Reshaping an antibody against an HTH domain protein

The target was an HTH domain protein from the Terrabacteria group, possibly one domain of it: MNVGLNKTEKKVIELLIENPSMTSIELSEKIGVTKRTIERAFKSLQEKEMIERIGSKRDVNWIVAR

The starting antibody Fv, with heavy (HC) and light (LC) chains each numbered sequentially, was: VH: QVQLQQSGPELVRPGVSVKISCKGSGYTFTYHSMHWVKQSHAKSLEWIGVFIIRQDKANYNQKFKGRATMTVDKSSSTAYMELARLTSEDSAIYYCARLVLSGTGGTGMGYWGQGTSVTVSS VL: DIVLTQSPASLAVSLGQRATISCRASESLYFDGENYLNWFQQKPGQPPKLLISAASYLKSGVPARFIGSGSGTDFSLNIHPVEEDDTAMYFCQQEVDLPYTFGGGTKLEIK

Predicted structure:
Amino acid sequence: MNVGLNKTEKKVIELLIENPSMTSIELSEKIGVTKRTIERAFKSLQEKEMIERIGSKRDVNWIVAR
Amino acid sequence: QVQLQQSGPELVRPGVSVKISCKGSGYTFTYHSMHWVKQSHAKSLEWIGVFIIRQDKANYNQKFKGRATMTVDKSSSTAYMELARLTSEDSAIYYCARLVLSGTGGTGMGYWGQGTSVTVSS
Amino acid sequence: DIVLTQSPASLAVSLGQRATISCRASESLYFDGENYLNWFQQKPGQPPKLLISAASYLKSGVPARFIGSGSGTDFSLNIHPVEEDDTAMYFCQQEVDLPYTFGGGTKLEIK
Repeated sequence: MNVGLNKTEKKVIELLIENPSMTSIELSEKIGVTKRTIERAFKSLQEKEMIERIGSKRDVNWIVAR
Repeated sequence: QVQLQQSGPELVRPGVSVKISCKGSGYTFTYHSMHWVKQSHAKSLEWIGVFIIRQDKANYNQKFKGRATMTVDKSSSTAYMELARLTSEDSAIYYCARLVLSGTGGTGMGYWGQGTSVTVSS
Repeated sequence: DIVLTQSPASLAVSLGQRATISCRASESLYFDGENYLNWFQQKPGQPPKLLISAASYLKSGVPARFIGSGSGTDFSLNIHPVEEDDTAMYFCQQEVDLPYTFGGGTKLEIK
């Protein structure tokens, strides 16, 4: 998968590889950006086929393509 | 070109098991999940579950838990779904499916196998 | 389980006119900034074909006359203008919560 990733997107990937169940709130706190910025990163990464969302609202599991 | 190729039709007696294969090609098999979907006569679509290949982990629809078993063989890029203790209500077309990018947002099941017809004769 | 109720169960539409298919969810499909509602088209003897994801995002290669809209619990698929090739079954599907579920389907015929 050959895509250009910004700094937030790279950090999200790194953190989801370590913990696939991290929430948007946990990621925003860990990276130091707003929840909305994380939501945009999720959208962008899904469009780029870098992540897939599997699970429920309370127990999400992110699949990272690498 | 992503392709999902399923095993051929099955005609079986009640009470036995069937194991359906789905070979993925044209992509890195372990980077993705594999979903299984049942379509019974007329239109009814039911999600059986998903196998998360990298994590070696299955999530089953409770309706099929205990009867359906999803597995993969990474070396052959093949997913399997076995359904046990078949009844006539299990007569259906069974699909494997993979998520795809759908333009500028979200994902969905965009790659489907051709389907495997299972007929349980009474 | 999230129940998706489609209406109508069937409709017949004249060539060039508008078809509207509704999908209502028993609970909100909105989560983390997205509506996890997909639309599929299925012709006889074929697997379902993904048309729209996240309520309104058109899959590459799908004609722009397919328009998905809605949010939360109420969604629609509009087809305008309807063409002969649009004769098919249409399903909505949610991916917000396990188990993933489908609507009961809508049969579209061109009269």

Every structure and binding effect here was computed rather than measured, and may be mistaken.

We began with HC S102G/LC L98F. HC S102 had no lasting contact, and LC L98 rested on target G55 (residues without a chain label are the target's). The mutant scored far above the starting design and became the reference, our best so far. HC G102 formed a backbone-to-backbone hydrogen bond with E49, LC F98 covered I54 as well as G55, and HC L101 reached M50 and I51, though HC S33 lost its bond to E52. Glycine's flexibility and the broader ring may both have helped.

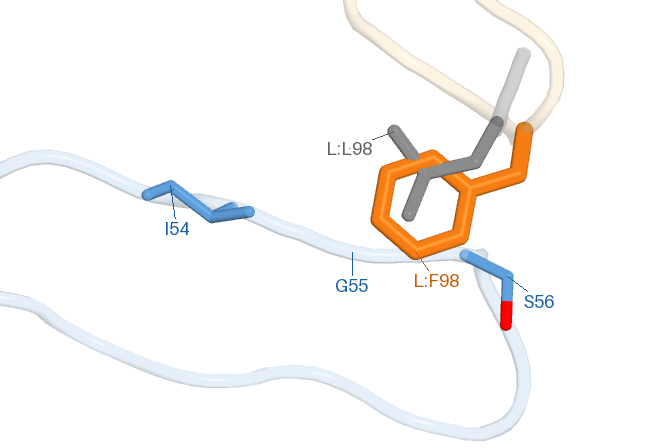
LC L98F beside target I54, G55 and S56, with the old side chain gray, the new one orange and the target blue. The close-ups each come from a single predicted structure, whose polar contacts are dashed; the text goes by what most predictions agree on, which may be fewer bonds.

Next came HC I52T/R54Y. HC I52 lay against N61, while HC R54 sat near the similarly charged R66. These swaps were predicted to diminish binding. The threonine only grazed N61, the tyrosine only brushed P20, W62 and I63, and heavy-chain backbone bonds to E52 disappeared. Removing a charge repulsion apparently did not make up for the looser fit.

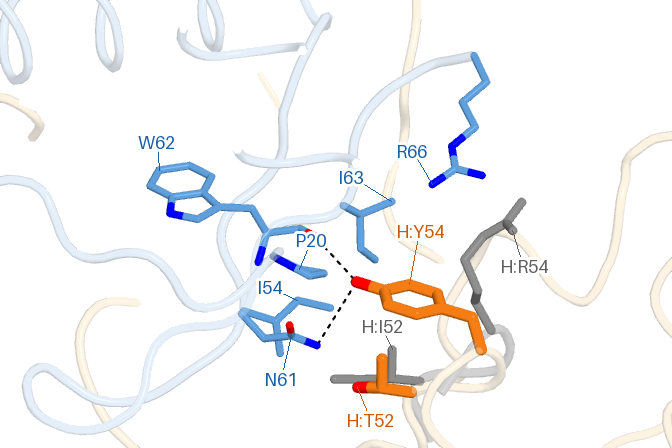
HC I52T/R54Y near target P20, N61, W62, I63 and R66.

HC G102F/LC E95L changed two residues that bonded through their backbones, to E49 and R53 respectively. It scored far below the reference, and no reliable binding arrangement emerged. A bulky ring may not fit where glycine approached the target so closely, but the leucine could also have been responsible.

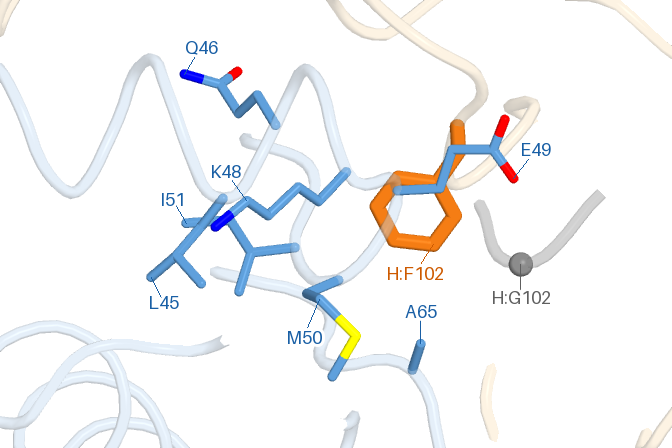
HC G102F laid onto the earlier pose, near target Q46, K48, E49 and M50.

In LC Y36E/Y100R, two tyrosines gave way to charged residues. LC Y36 had hydrogen-bonded to Q46 and leaned on R53, and LC Y100 had bonded to the G55 backbone. Predicted binding diminished sharply, and the complex could not be modelled with confidence. Tyrosine combines a flat surface with a hydroxyl, a pairing that neither replacement offers.

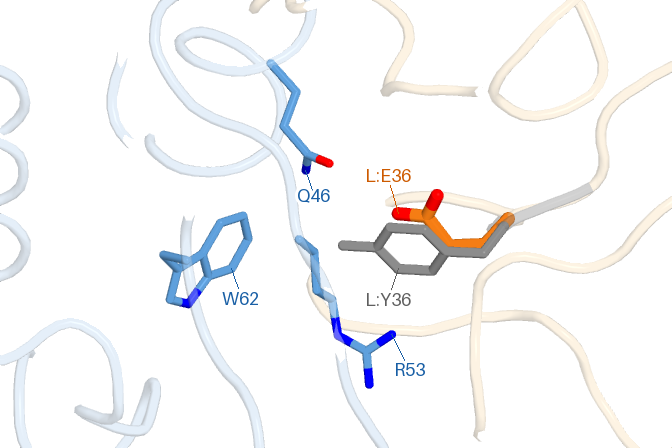
LC Y36E laid onto the earlier pose, near target Q46, R53 and W62.

We then tried HC Y31F/L101I. HC Y31 touched R66, and HC L101 nestled among M50, I51, E52, I63, V64 and A65, with a backbone bond to E52. The mutant scored level with the reference, which stayed. Only the M50 contact went missing, suggesting that the hydroxyl and the exact branching mattered little.

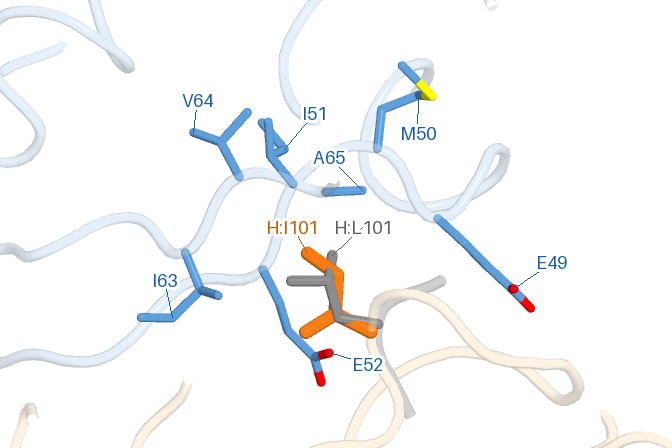
HC L101I among target M50, I51, E52, I63, V64 and A65.

HC L99P/LC D97E altered the third binding loop of each chain. HC L99 contacted E52 and I54, while LC D97 touched S56 and bonded to the K57 backbone. The pair was predicted to boost binding and became the reference. The longer LC E97 added a hydrogen bond to S56 and contact with K57. HC P99 kept only E52, and HC L101 lost its backbone bond, but new ones linked HC T104 to E49 and LC F98 to S56. Either glutamate's reach or proline's stiffness could explain the gain.

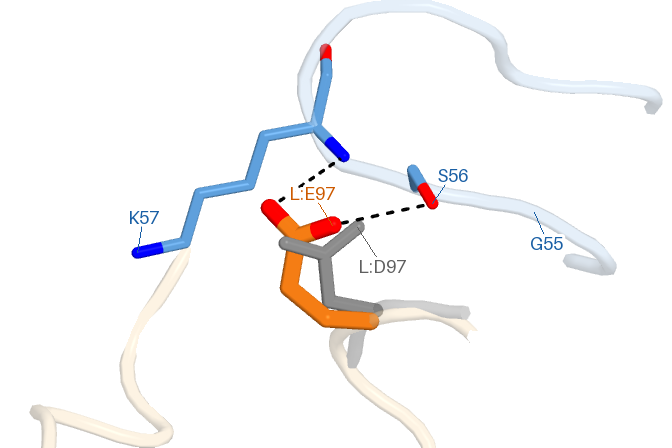
LC D97E beside target G55, S56 and K57.

HC L101D/LC E97Q followed. The leucine now sat against I51, E52, I63 and A65, and the glutamate held S56 and K57. This mutant scored far below the reference. The antibody adopted a different pose, with HC D101 against Q46 and LC Q97 bonded to R58. A carboxylate probably suited the largely nonpolar patch poorly, especially beside the acidic E52, although the glutamine may have contributed.

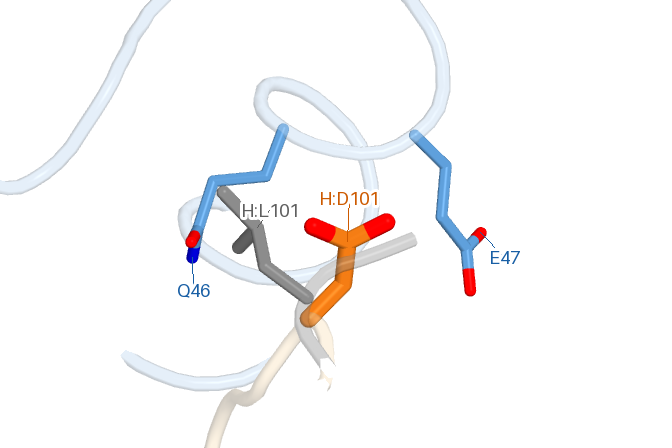
HC L101D near target Q46 and E47, with the old binder laid onto the new pose.

With HC T104A/LC F98W, we changed a threonine whose backbone bonded to E49 and a phenylalanine that covered I54 and G55 and bonded to S56. The prediction was for greatly diminished binding. The alanine hardly reached E49, and HC G102 lost its bond there too. The tryptophan touched I54, G55 and S56 but lacked the backbone bond. Both loops seemed sensitive to side-chain size.

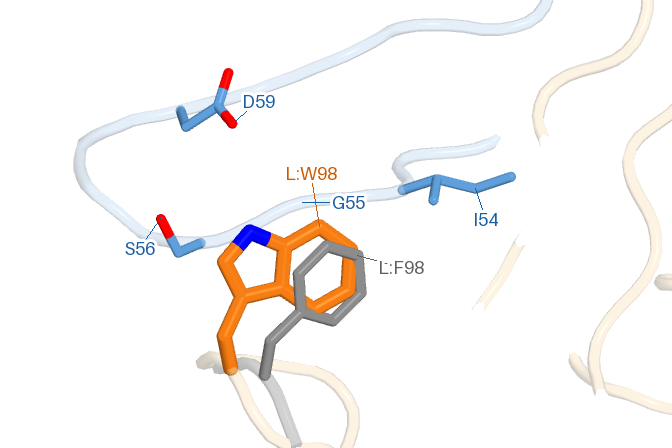
LC F98W near target I54, G55, S56 and D59.

HC L101Q/LC V96I revisited the leucine on the I51 and I63 patch, along with a valine that touched K57 and bonded through its backbone to R53. It scored far below the reference and yielded no trustworthy pose. A polar amide on that patch was one plausible cause, and extra bulk at LC 96 another.

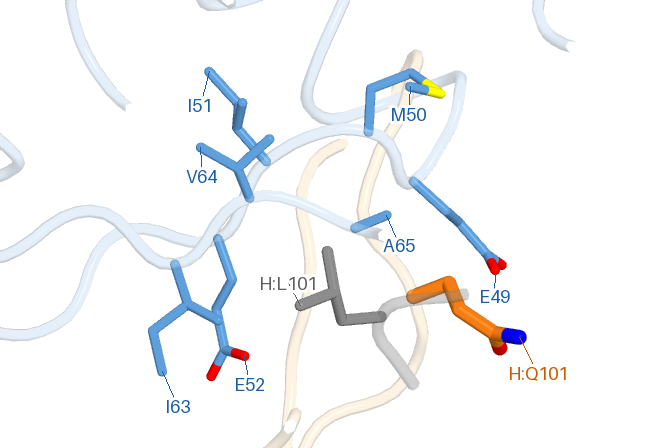
HC L101Q laid onto the earlier pose, near target I51, E52, I63 and A65.

Then HC L101I was tested alone, at the same site against I51, E52, I63 and A65. Predicted binding was essentially unchanged, and leucine stayed. Isoleucine kept those neighbors and added M50 and V64, so touching more residues brought no clear benefit. Either nonpolar shape appeared to serve.

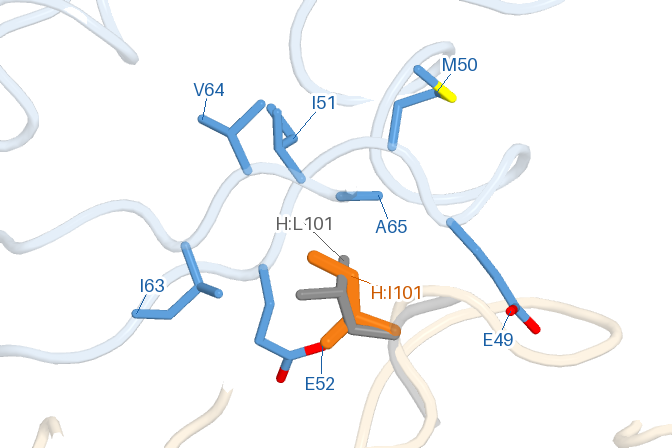
HC L101I beside target M50, I51, E52, I63, V64 and A65.

LC E34V replaced a glutamate that formed a salt bridge with K43. It scored above the reference and took its place. The valine rested against K43, and this time the gain belonged to one swap. Exposed salt bridges often contribute little because water competes for both charges, and lysine's hydrocarbon stem may have made a good partner for valine.

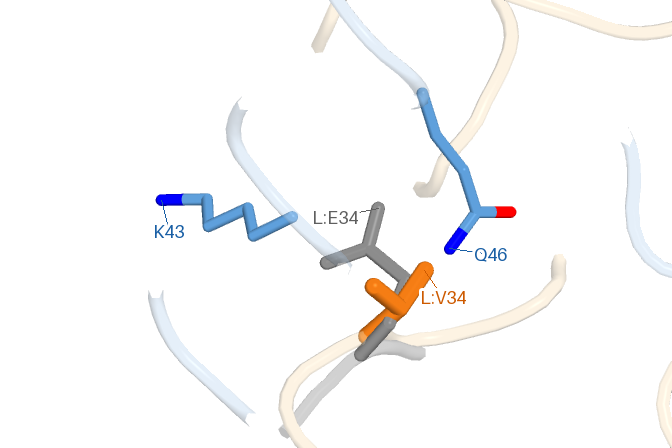
LC E34V beside target K43 and Q46.

In LC Y57K/V96Y, the original tyrosine lay on E47 and bonded to its backbone, while the valine held R53 and K57. These swaps were predicted to diminish binding severely. LC K57 still touched E47 but made no hydrogen bond. LC Y96 kept the R53 bond and lost target K57, and neighboring LC E97 and F98 lost their bonds to S56 and K57. The large ring may have displaced that loop.

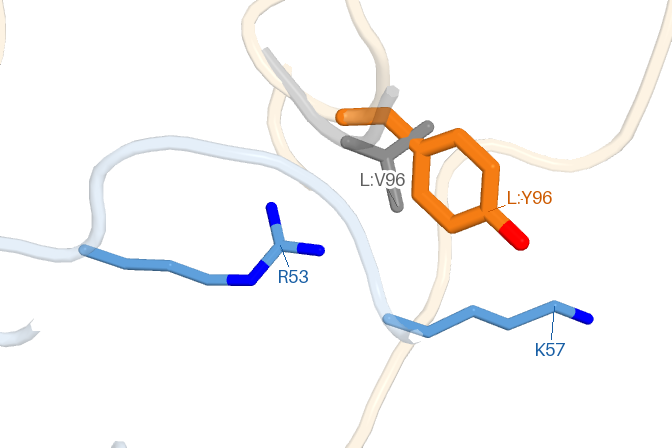
LC V96Y near target R53 and K57.

HC Q55D/LC E95D shortened two side chains. HC Q55 hydrogen-bonded to N61, and LC E95 used its backbone to bond to R53. The mutant scored above the reference and was carried forward. LC D95 kept its bond, whereas HC D55 scarcely met N61. Next door, however, HC R54 left R66 to lie on P20 and bond to the W62 backbone. That repositioning may have outweighed the lost bond.

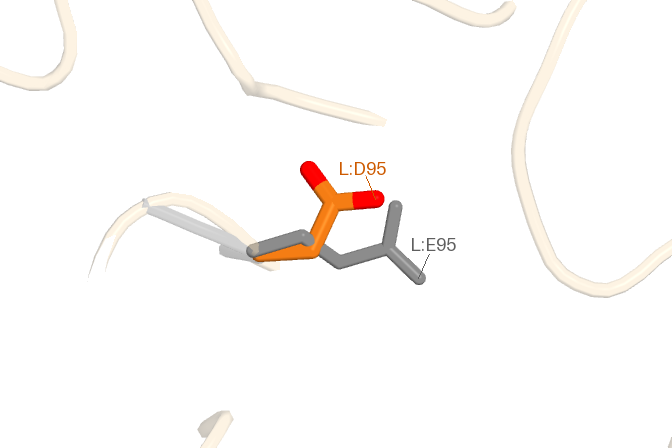
LC E95D, with no target residue close enough to be drawn.

HC R54G/G103Y changed that arginine on P20 and W62, plus a glycine whose backbone bonded to E49. A large drop in binding was predicted. HC G54 made no persistent contact, and HC Y103 only skimmed E49. The pair probably cost two footholds, one needing a long side chain and the other a flexible backbone.

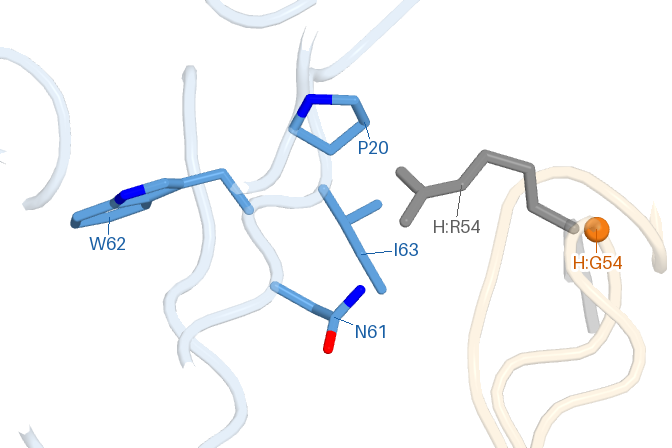
HC R54G near target P20, N61, W62 and I63.

We turned to HC D55E/LC Y100N. The aspartate had little contact with N61, and the tyrosine bonded to the G55 backbone. This mutant scored below the reference. HC E55 restored the N61 bond, but HC R54 abandoned P20 and W62 and returned toward R66, hinting that the two arrangements competed. LC N100, presumably too short, lost touch with the target, and the LC F98 bond to S56 also vanished.

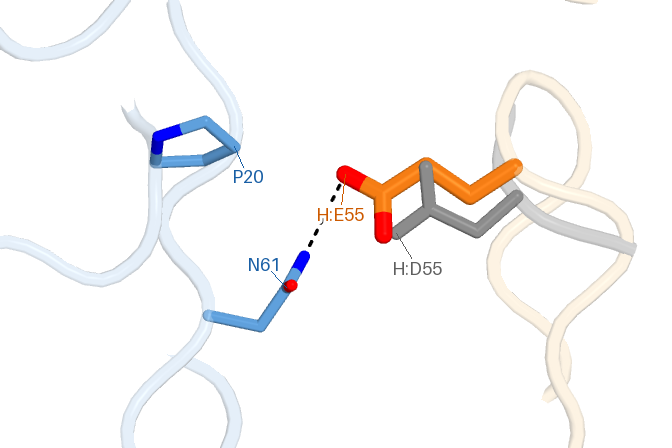
HC D55E near target P20 and N61.

HC I52V/LC V96I trimmed an isoleucine touching I54 and N61 and enlarged the valine at R53 and K57. It scored far below the reference. HC V52 lost N61, while LC I96 kept both contacts. Such small differences did not explain so large a fall, although both mutants containing LC V96I fared very poorly.

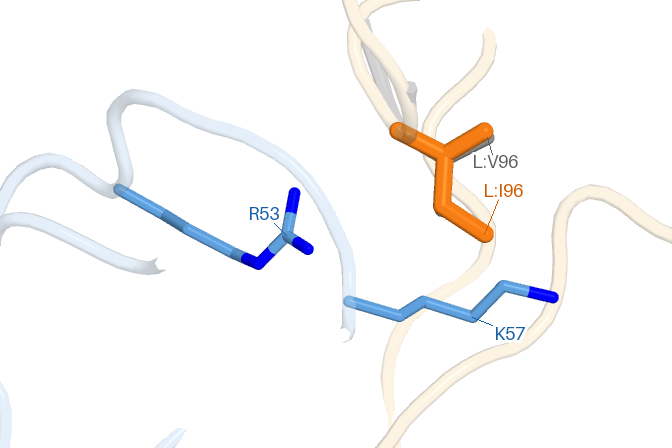
LC V96I beside target R53 and K57.

The best design overall therefore combined HC Q55D/L99P/S102G with LC E34V/E95D/D97E/L98F. It scored far above the start, with a confidently modelled interface.

Its sequence was: VH: QVQLQQSGPELVRPGVSVKISCKGSGYTFTYHSMHWVKQSHAKSLEWIGVFIIRDDKANYNQKFKGRATMTVDKSSSTAYMELARLTSEDSAIYYCARPVLGGTGGTGMGYWGQGTSVTVSS VL: DIVLTQSPASLAVSLGQRATISCRASESLYFDGVNYLNWFQQKPGQPPKLLISAASYLKSGVPARFIGSGSGTDFSLNIHPVEEDDTAMYFCQQDVEFPYTFGGGTKLEIK

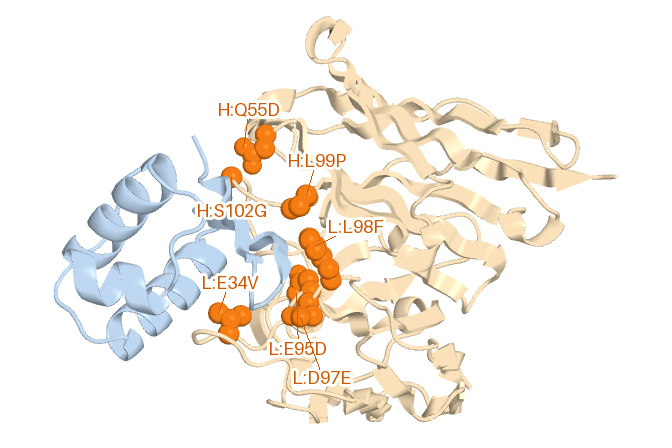
The final complex, with the target pale blue, the binder pale orange and the changed side chains as orange spheres.

So what did this target want? The predictions favored a flexible, glycine-rich stretch at HC 102 to 106, offering backbone bonds to E49, beside leucine or isoleucine at HC 101 on the I51 and I63 patch. They favored HC I52 against I54 and N61, and HC R54 on P20 and W62, with a short aspartate next to it. Along target R53 to K57, the preferred set was LC D95, a compact V96, a longer E97, and the rings of F98 and Y100. On the helix, they favored LC V34 against K43 and tyrosines at LC 36 and 57 for Q46 and E47.

The predictions argued against polar residues at HC 101, rings at HC 102 or 103, larger side chains at LC 96 or 98, and replacing those light-chain tyrosines. Because these warnings came from paired swaps, blame for any single residue remained an inference.